# Designing a minibinder against a bacterial SnoaL-like domain

This site posed a problem of mixed chemistry. Leucine, isoleucine, methionine and aromatic side chains lay among amides, acids and lysines, on a surface built mostly from helices and loops. A binder had to cover the nonpolar groups while leaving the polar ones with partners or access to water.

The target was a bacterial SnoaL-like domain-containing protein, possibly a single domain of the full chain: MNLANIVQRGWEALGAGDFDTLVTDYVEKMIFIMPGQADVLKGRQAFRSALDNLGEILPPGFEITGLRQLEGENEIVSIVEWKSDKMIASQLSVLFKFEGDQIYEERWFVDTEQWKSVF

The starting design was a helical minibinder of 83 residues: SEERRRLLEEAKRIFRRAVREPDPNFREKMRKVLEKLLKEVESEEAKEKIRRIISILENEDSGYDMIMILFEIALLLGTLEAQ

Co-folded model of the target and the binder:
Amino acid sequence: MNLANIVQRGWEALGAGDFDTLVTDYVEKMIFIMPGQADVLKGRQAFRSALDNLGEILPPGFEITGLRQLEGENEIVSIVEWKSDKMIASQLSVLFKFEGDQIYEERWFVDTEQWKSVF
Amino acid sequence: SEERRRLLEEAKRIFRRAVREPDPNFREKMRKVLEKLLKEVESEEAKEKIRRIISILENEDSGYDMIMILFEIALLLGTLEAQ
């Protein structure tokens, strides 16, 4: 299975709220990075727990409306189109780094001023 | 420990309420719980994350708005729940 397909099924699991299935594609010692943090979240178990908390702070009406993958040797960048009640259309990107067929780093790139404005 | 679990549950309640509606006492409530959690966690890495968030909560002029603070706390709570 190519890496882009692994990332795409991850986005599908996230959209379905199936966080248990989502994290099976990550190594135990993965790291997760959101913009504006000095530190990173470490560990698949911590990431799984954090997903429940993060789900509570989505912008009202948040939807992913498009997905495009850019492929590197052991990394994928998702270009994610999204909308919300206060955002007609915007984009963000997420970098996934792989060890074999499992993710060891996930890093988000988002306009934090725009993100804050739609809550 | 039982005290750690109790404090973590309290922090989660404060977080969830603040997500749903403004709480003018949020910074003070969360700071107090996090200071108690500092005494109960063993990981130096977790302690450093807690200290950083306490500093942000104490400094209203830090440039952090509430949404960014809530994201930081969501990730911290995930870390503490996994330990």
């Amino acid at each position: 299975m190519n890496l882009a397909n692994i990332v795409q099924r991850g986005w599908e699991a996230l959209g379905a709220g199936d966080f248990d299935t989502l994290v099976t594609d990550y190594v135990e010692k993965m790291i997760f990075i959101m913009p504006g943090q000095a530190d990173v979240l470490k560990g698949r178990q911590a990431f799984r727990s954090a997903l429940d908390n993060l789900g509570e702070i989505l912008p009202p009406g948040f939807e992913i409306t498009g997905l495009r993958q850019l492929e590197g040797e052991n990394e994928i960048v998702s270009i994610v189109e999204w909308k919300s009640d206060k955002m007609i259309a915007s984009q963000l990107s997420v970098l996934f780094k792989f060890e074999g067929d499992q993710i060891y780093e996930e890093r988000w790139f988002v306009d934090t001023e725009q993100w804050k404005s739609v809550f | 420990s039982e005290e750690r679990r109790r404090l973590l549950e309290e922090a989660k309640r404060i977080f969830r309420r603040a997500v749903r509606e403004p709480d003018p006492n949020f910074r003070e409530k969360m700071r107090k719980v996090l200071e108690k959690l500092l005494k109960e966690v063993e990981s130096e890495e977790a302690k450093e994350k807690i200290r950083r968030i306490i500093s942000i909560l104490e400094n209203e002029d830090s440039g952090y708005d509430m949404i960014m603070i809530l994201f930081e706390i969501a990730l911290l709570l995930g870390t503490l729940e996994a330990q």

Every structure and binding effect described here was computed, reflecting how a predicted interface was rated, and none was measured.

Helix 4 of the binder supplied most of the starting contacts, with helices 1 and 3 on its flanks. Each variant made one replacement in the binder and was compared with the incumbent, the best design up to that point.

## Helix 4 beside the target's Asn53

Leu77Glu greatly reduced predicted binding. The binder's Leu77 had only grazed the target's Asn53, yet with glutamate the complex could not be modelled reliably. So faint a contact did not explain the loss, although a charge here may have disturbed the binder's own packing.

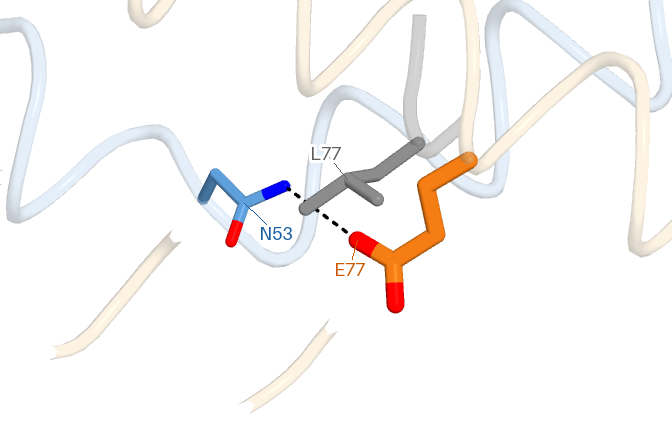
Leu77Glu near the target's Asn53, with the old side chain gray, the new one orange and target residues blue. These views use one predicted model apiece and draw its polar contacts as dashes; some don't hold up in repeat predictions, and the text doesn't count them.

With Leu77Met, predicted binding was essentially unchanged. Methionine rested more fully against the target's Asn53, while the binder's Val19 reached target Phe119 and its Tyr64 settled against target Gly36. The added contacts brought no clear benefit, so leucine stayed. Together, these variants suggested that nonpolar character mattered more at position 77 than exact shape.

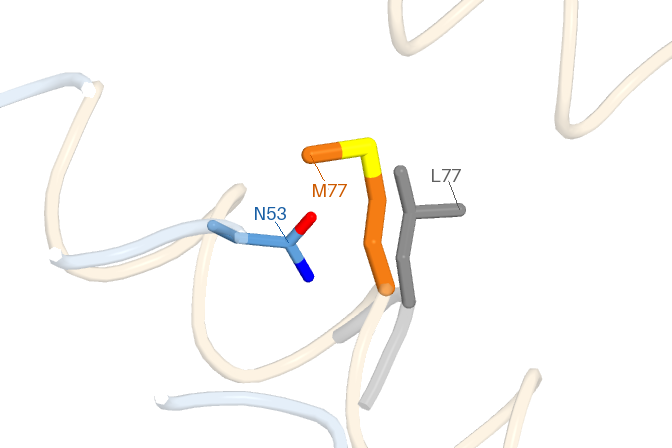
Leu77Met beside the target's Asn53.

Ala74Arg was computed to be strongly unfavorable. The binder's Ala74 had lain against the target's Asn53 and formed a hydrogen bond to it through the backbone. Arginine left the binding arrangement uncertain. A backbone hydrogen bond requires a close approach, which probably left little room for a long, charged side chain.

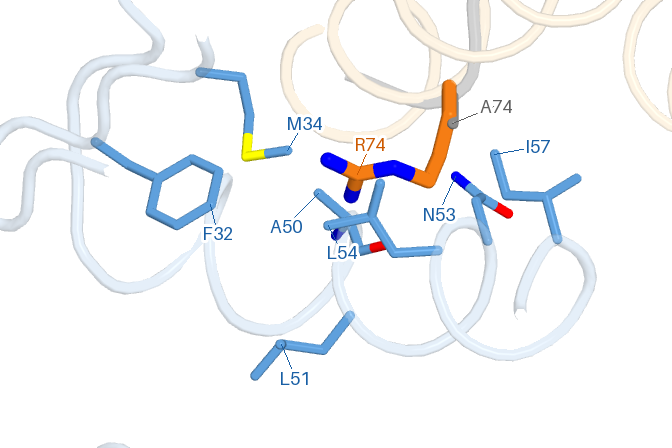
Ala74Arg overlaid on the incumbent's pose, with target residues including Ala50, Asn53, Leu54 and Ile57.

## The flanking helices

Glu45Lys reduced predicted binding. On helix 3, the binder's Glu45 had formed a salt bridge with the target's Lys42, whereas the new lysine only brushed target Asp39 and Lys42. Reversing the charge removed an attraction and put like charges near each other, which likely accounted for the cost.

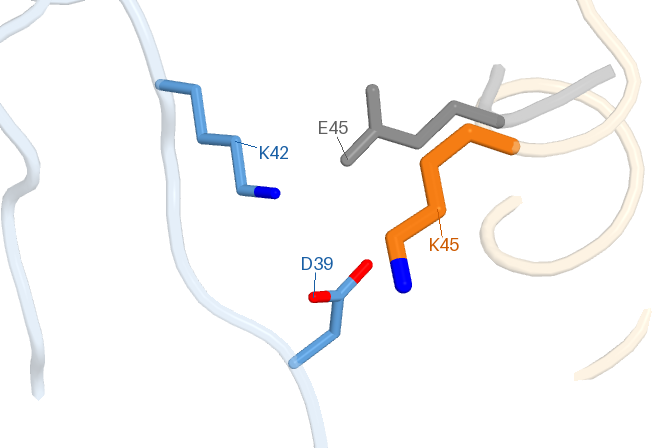
Glu45Lys with the target's Asp39 and Lys42.

Predicted binding improved with Val19Ala, and this variant became the incumbent. Valine on helix 1 had leaned on the target's Ile57. Alanine lay against target Glu56 instead, and the binder's Leu70 took up contact with Ile57. The smaller side chain may have let the helices settle more comfortably, and alanine also suits a helix better than valine does.

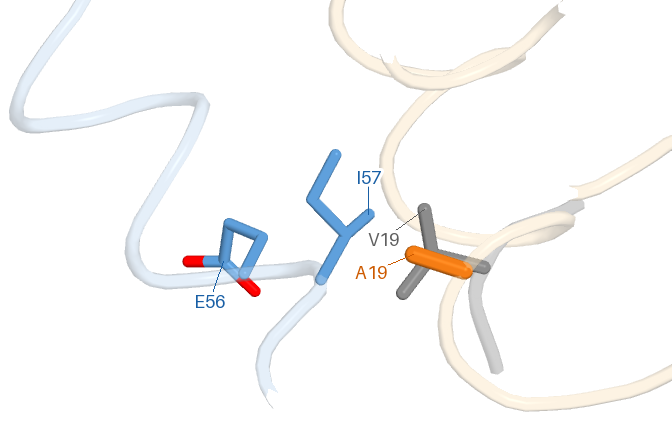
Val19Ala with the target's Glu56 and Ile57.

## The nonpolar patch under helix 4

Leu75Ile was computed to be unfavorable. The binder's leucine had reached the target's Phe32, Leu41 and Leu54. Isoleucine kept Leu41 and met Met34, but lost Phe32 and Leu54. The two side chains are isomers, so shape was the likely cause: isoleucine branches next to the backbone, while leucine carries its fork farther out, where it could enter the patch.

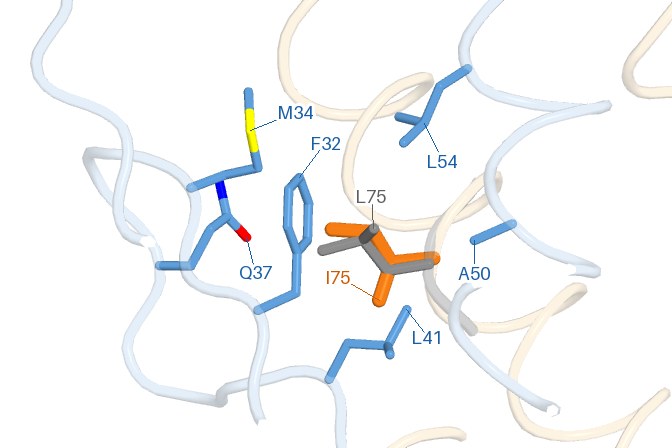
Leu75Ile among the target's Phe32, Met34, Leu41 and Leu54.

Phe71Leu improved predicted binding and joined Ala19 in a new incumbent. The binder's phenylalanine had contacted target Met34, Leu54, Ile57 and Trp115. Leucine retained Met34 and Ile57 and added Gln37, giving up Leu54 and Trp115. The binder's Ile67 also lost touch with target Lys116, as did its Ala74 with target Leu54. These contacts alone did not explain the improvement, though a smaller, more adaptable side chain may have fitted with less strain than a rigid ring.

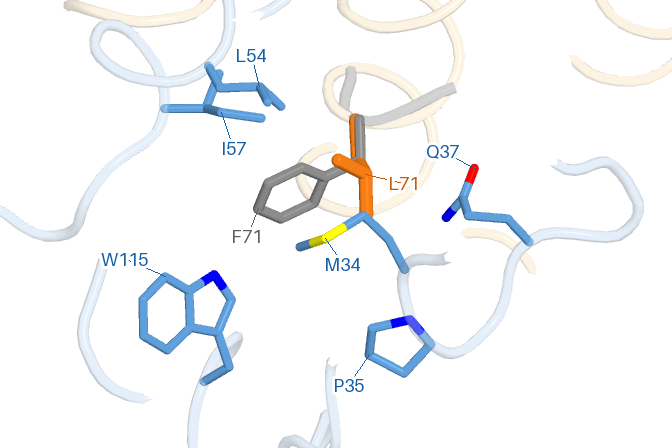
Phe71Leu with target residues including Met34, Gln37, Leu54, Ile57 and Trp115.

## Helix 1 and the start of helix 4

Leu7Glu left predicted binding about where it was and was not carried forward. Neither side chain at this helix 1 position made lasting contact with the target, which probably explained why so large a chemical change went unnoticed.

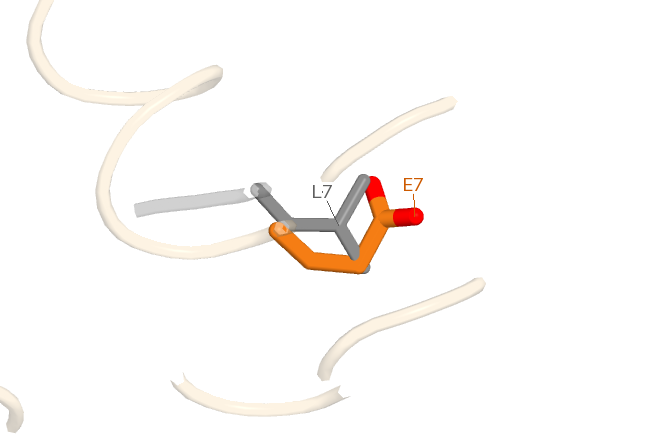
Leu7Glu, with no target residue near enough to be drawn.

Tyr64Leu was likewise computed to be neutral. The tyrosine, in the binder's loop before helix 4, had only skimmed the target's Gly36, and leucine made no persistent contact. The ring apparently contributed little, and the incumbent stood.

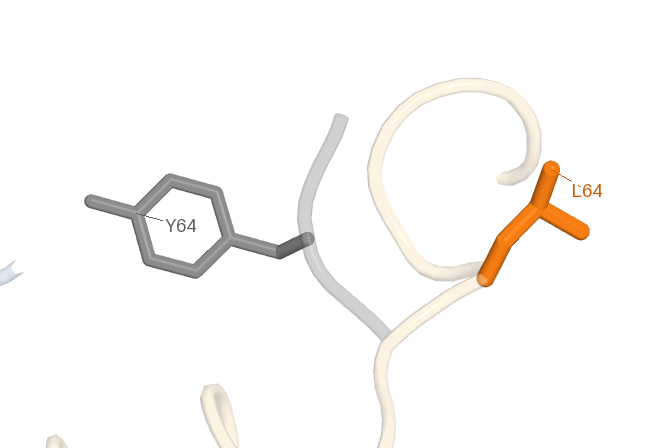
Tyr64Leu, with the earlier binder overlaid on the new pose and no target residue close enough to show.

Ile67Phe lowered predicted binding. Isoleucine had rested on the target's Phe119, and phenylalanine extended this contact to target Ile57 and Trp115. However, the binder's Met68 lost contact with target Lys116, and its Asp65 came close to the like charge of target Glu113. The larger ring may have gained its contacts by shifting its neighbors into poorer positions.

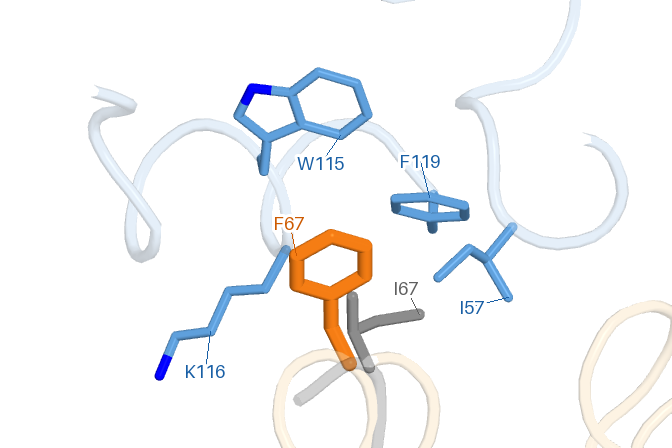
Ile67Phe with the target's Ile57, Trp115, Lys116 and Phe119.

## The target's Gln37 loop and the binder's helix 2

Glu72Ala made no appreciable difference to predicted binding, so glutamate remained. The binder's Glu72 had lain against the target's Gln37, which alanine scarcely reached. Meanwhile, the binder's Arg52 gained a salt bridge with target Asp39. Either the glutamate contact mattered little or the new pair offset its loss.

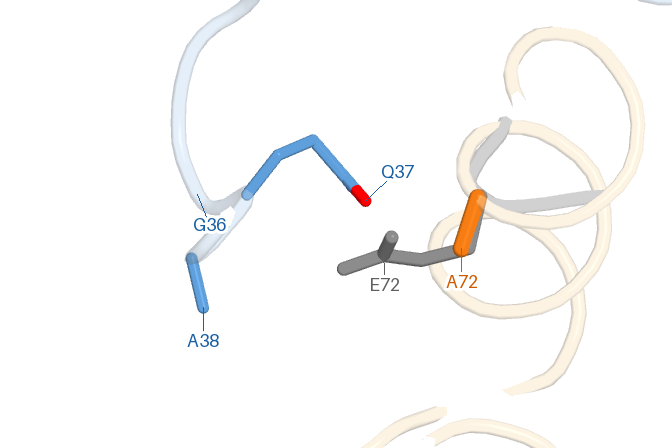
Glu72Ala beside the target's Gly36, Gln37 and Ala38.

Predicted binding was also unchanged by Val33Ile, which was not retained. This helix 2 position had no steady contact with the target in either form, and the binder appeared to accommodate the extra carbon.

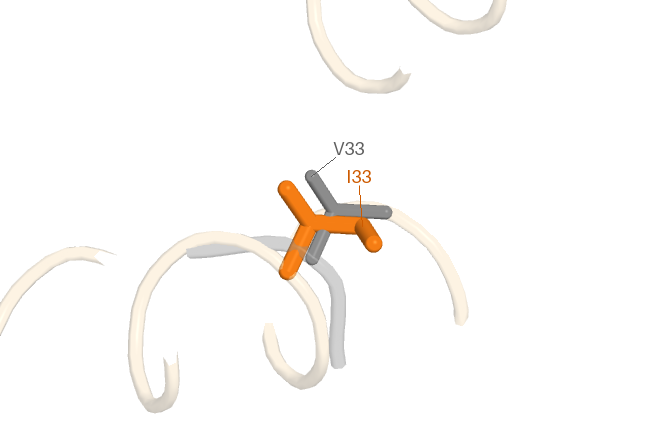
Val33Ile, with no target residue within drawing range.

## The contact face of helix 4

Gly78Leu sharply reduced predicted binding. The binder's Gly78 had been in light contact with Ala46, Ser49, Ala50 and Asn53 on a target helix. With leucine, no dependable model of the complex emerged. The lightness of those contacts probably reflected two helices lying so close that a side chain could not fit between them.

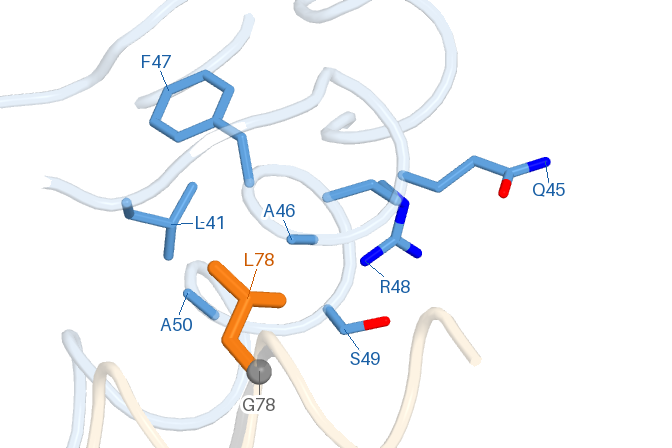
Gly78Leu overlaid on the incumbent's pose, with target residues including Ala46, Ser49 and Ala50.

Leu71Asp was computed to be highly unfavorable. Leucine had nestled among the target's Met34, Gln37 and Ile57, but the aspartate variant could not be placed on the target with confidence. Burying a carboxylate in largely nonpolar surroundings would strip away its water without supplying an opposite charge.

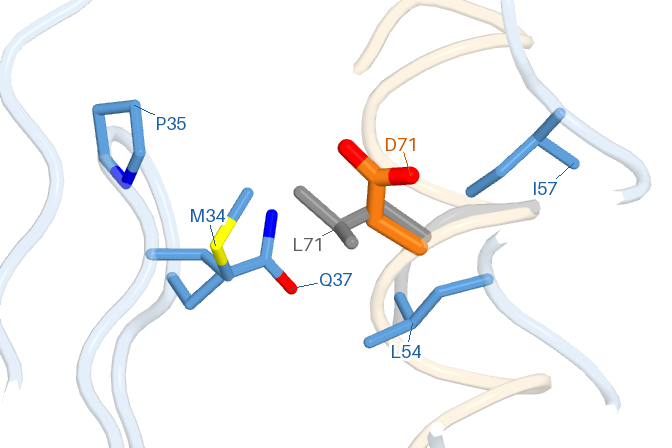
Leu71Asp overlaid on the incumbent's pose, with target residues including Met34, Gln37 and Ile57.

A large drop in predicted binding followed Gly78Asn. Where glycine had sat close to the target's helix around Ser49 and Ala50, asparagine left the complex poorly defined. Since polar and nonpolar replacements fared alike, lack of space was the simplest interpretation.

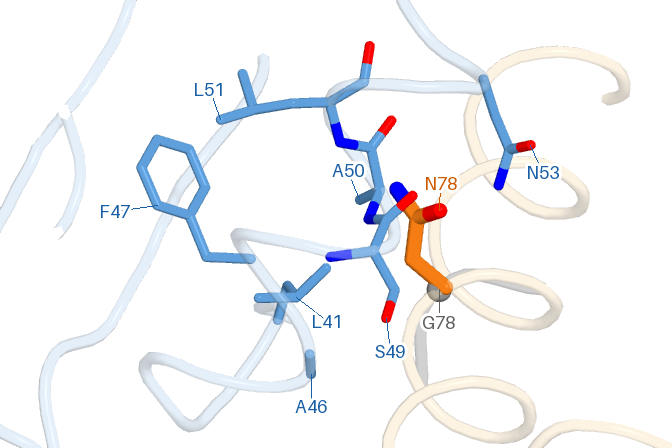
Gly78Asn overlaid on the incumbent's pose, with target residues including Ala46, Ser49, Ala50 and Asn53.

Leu71Arg also reduced predicted binding severely. Leucine's contacts with target Met34, Gln37 and Ile57 gave way to an uncertain binding arrangement. With both charges poorly tolerated and leucine preferred to phenylalanine, position 71 appeared to need a nonpolar side chain of moderate size.

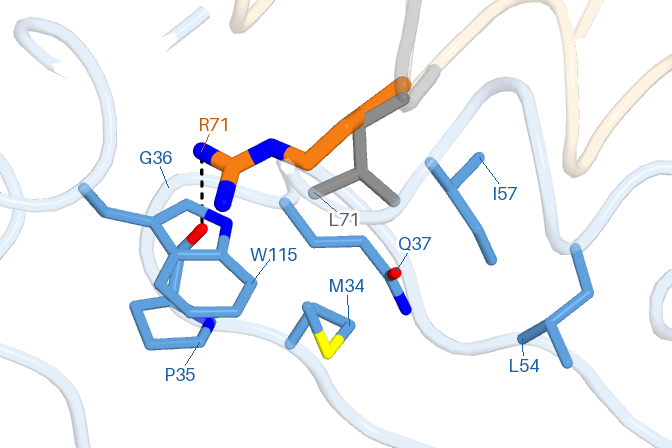
Leu71Arg with target residues including Met34, Gln37, Leu54, Ile57 and Trp115.

Ala82Ile was computed to be unfavorable. Both side chains, near the end of helix 4, touched the target's Gln45 and Ala46. The binder's Glu81 exchanged its packing against target Ser49 for a hydrogen bond, and its Arg52 lost contact with target Ala38. Isoleucine found no new partner, and its bulk may have nudged the binder out of position.

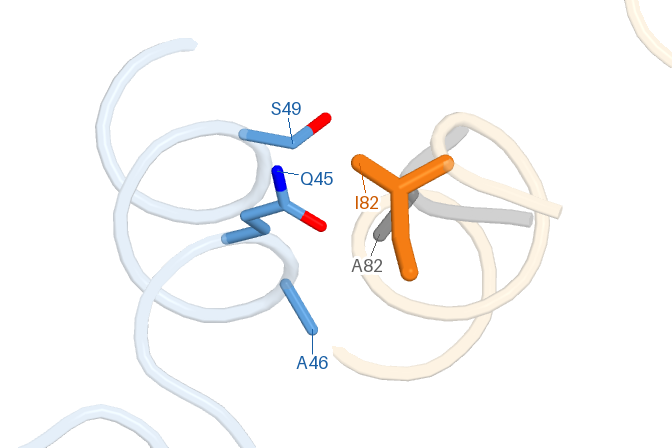
Ala82Ile with the target's Gln45, Ala46 and Ser49.

Ala74Asn greatly reduced predicted binding. Alanine had contacted the target's Asn53, whereas asparagine touched Ala50, Asn53 and Ile57 and hydrogen-bonded to Asn53 and the backbone of Ala50. New hydrogen bonds also joined binder Arg16 to target Asn53 and binder Glu72 to the backbone of target Ala38.

Yet the binder's Phe15 and Leu70 lost target Ile57, and its Leu75 lost target Leu54. Hydrogen bonds at an interface largely replace bonds to water, so they may not have repaid the lost nonpolar packing. As with arginine, the side chain seemed too large for position 74.

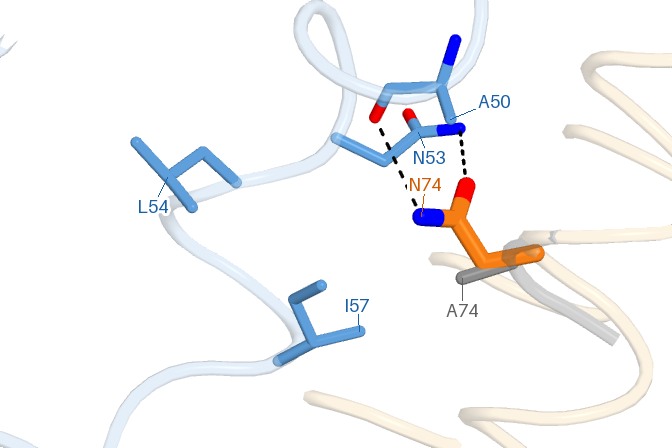
Ala74Asn with the target's Ala50, Asn53, Leu54 and Ile57.

## Helix 3 at the target's Asp39

Lys49Val reduced predicted binding. The binder's lysine had formed a salt bridge with target Asp39 and a hydrogen bond to the backbone of target Val40. Valine could only rest against Asp39, and the binder's Leu71 lost contact with target Gln37. The binder's Arg52 took over a salt bridge to Asp39, but this apparently could not substitute for the lysine's combination of charge, reach and hydrogen bonding.

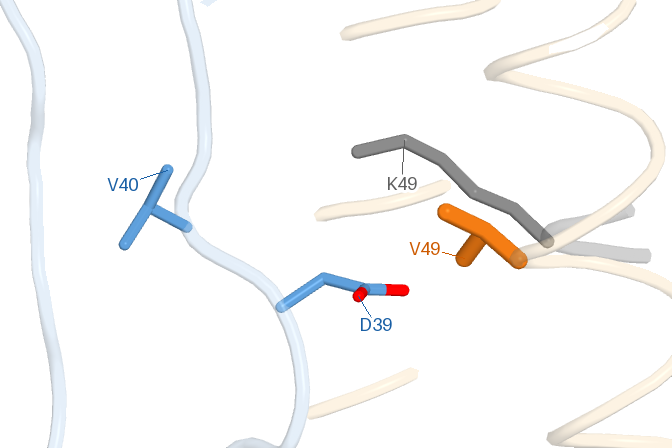
Lys49Val with the target's Asp39 and Val40.

## The resulting design

The best design carried Val19Ala and Phe71Leu. Its interface was modelled with confidence, and its predicted binding was improved over the start.

Its sequence was: SEERRRLLEEAKRIFRRAAREPDPNFREKMRKVLEKLLKEVESEEAKEKIRRIISILENEDSGYDMIMILLEIALLLGTLEAQ

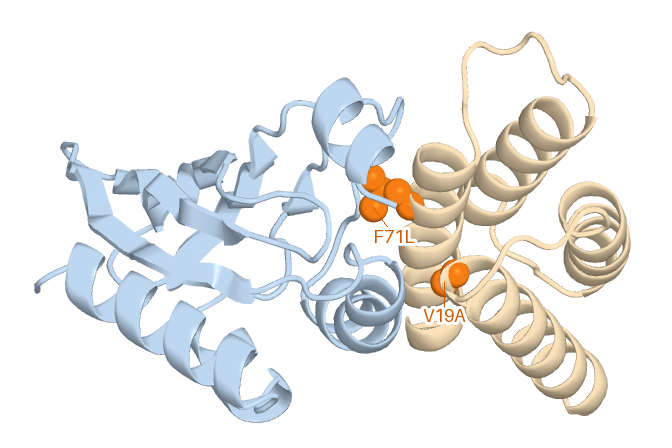
The final complex, with the target pale blue, the binder pale orange and the side chains that differ from the start as orange spheres.

## What this target asks of a binder

The predictions favored a nonpolar center on the binder's helix 4, with shape carefully matched. Leu71 covered target Met34 and Ile57, Leu75 reached target Phe32, Leu41 and Leu54, and Ile67 met target Phe119. Position 77 accepted leucine or methionine. Small residues were preferred where the binder approached the target's helical surface: glycine at 78 and alanine at 19, 74 and 82.

At the rim, the predictions favored complementary charges, with binder Glu45 facing target Lys42 and binder Lys49 engaging target Asp39 and the Val40 backbone. Salt bridges from binder Arg20 to target Glu56 and binder Asp65 to target Lys116 were also modelled, though never tested by replacement. Binder positions 7, 33, 64 and 72 tolerated the changes tried.

The predictions argued against charge at binder position 71, an acid at 77, larger side chains at 74, 78 or 82, an aromatic ring at 67, isoleucine at 75, and loss of the complementary charges at 45 and 49. Throughout, they rewarded a close fit more consistently than additional contacts.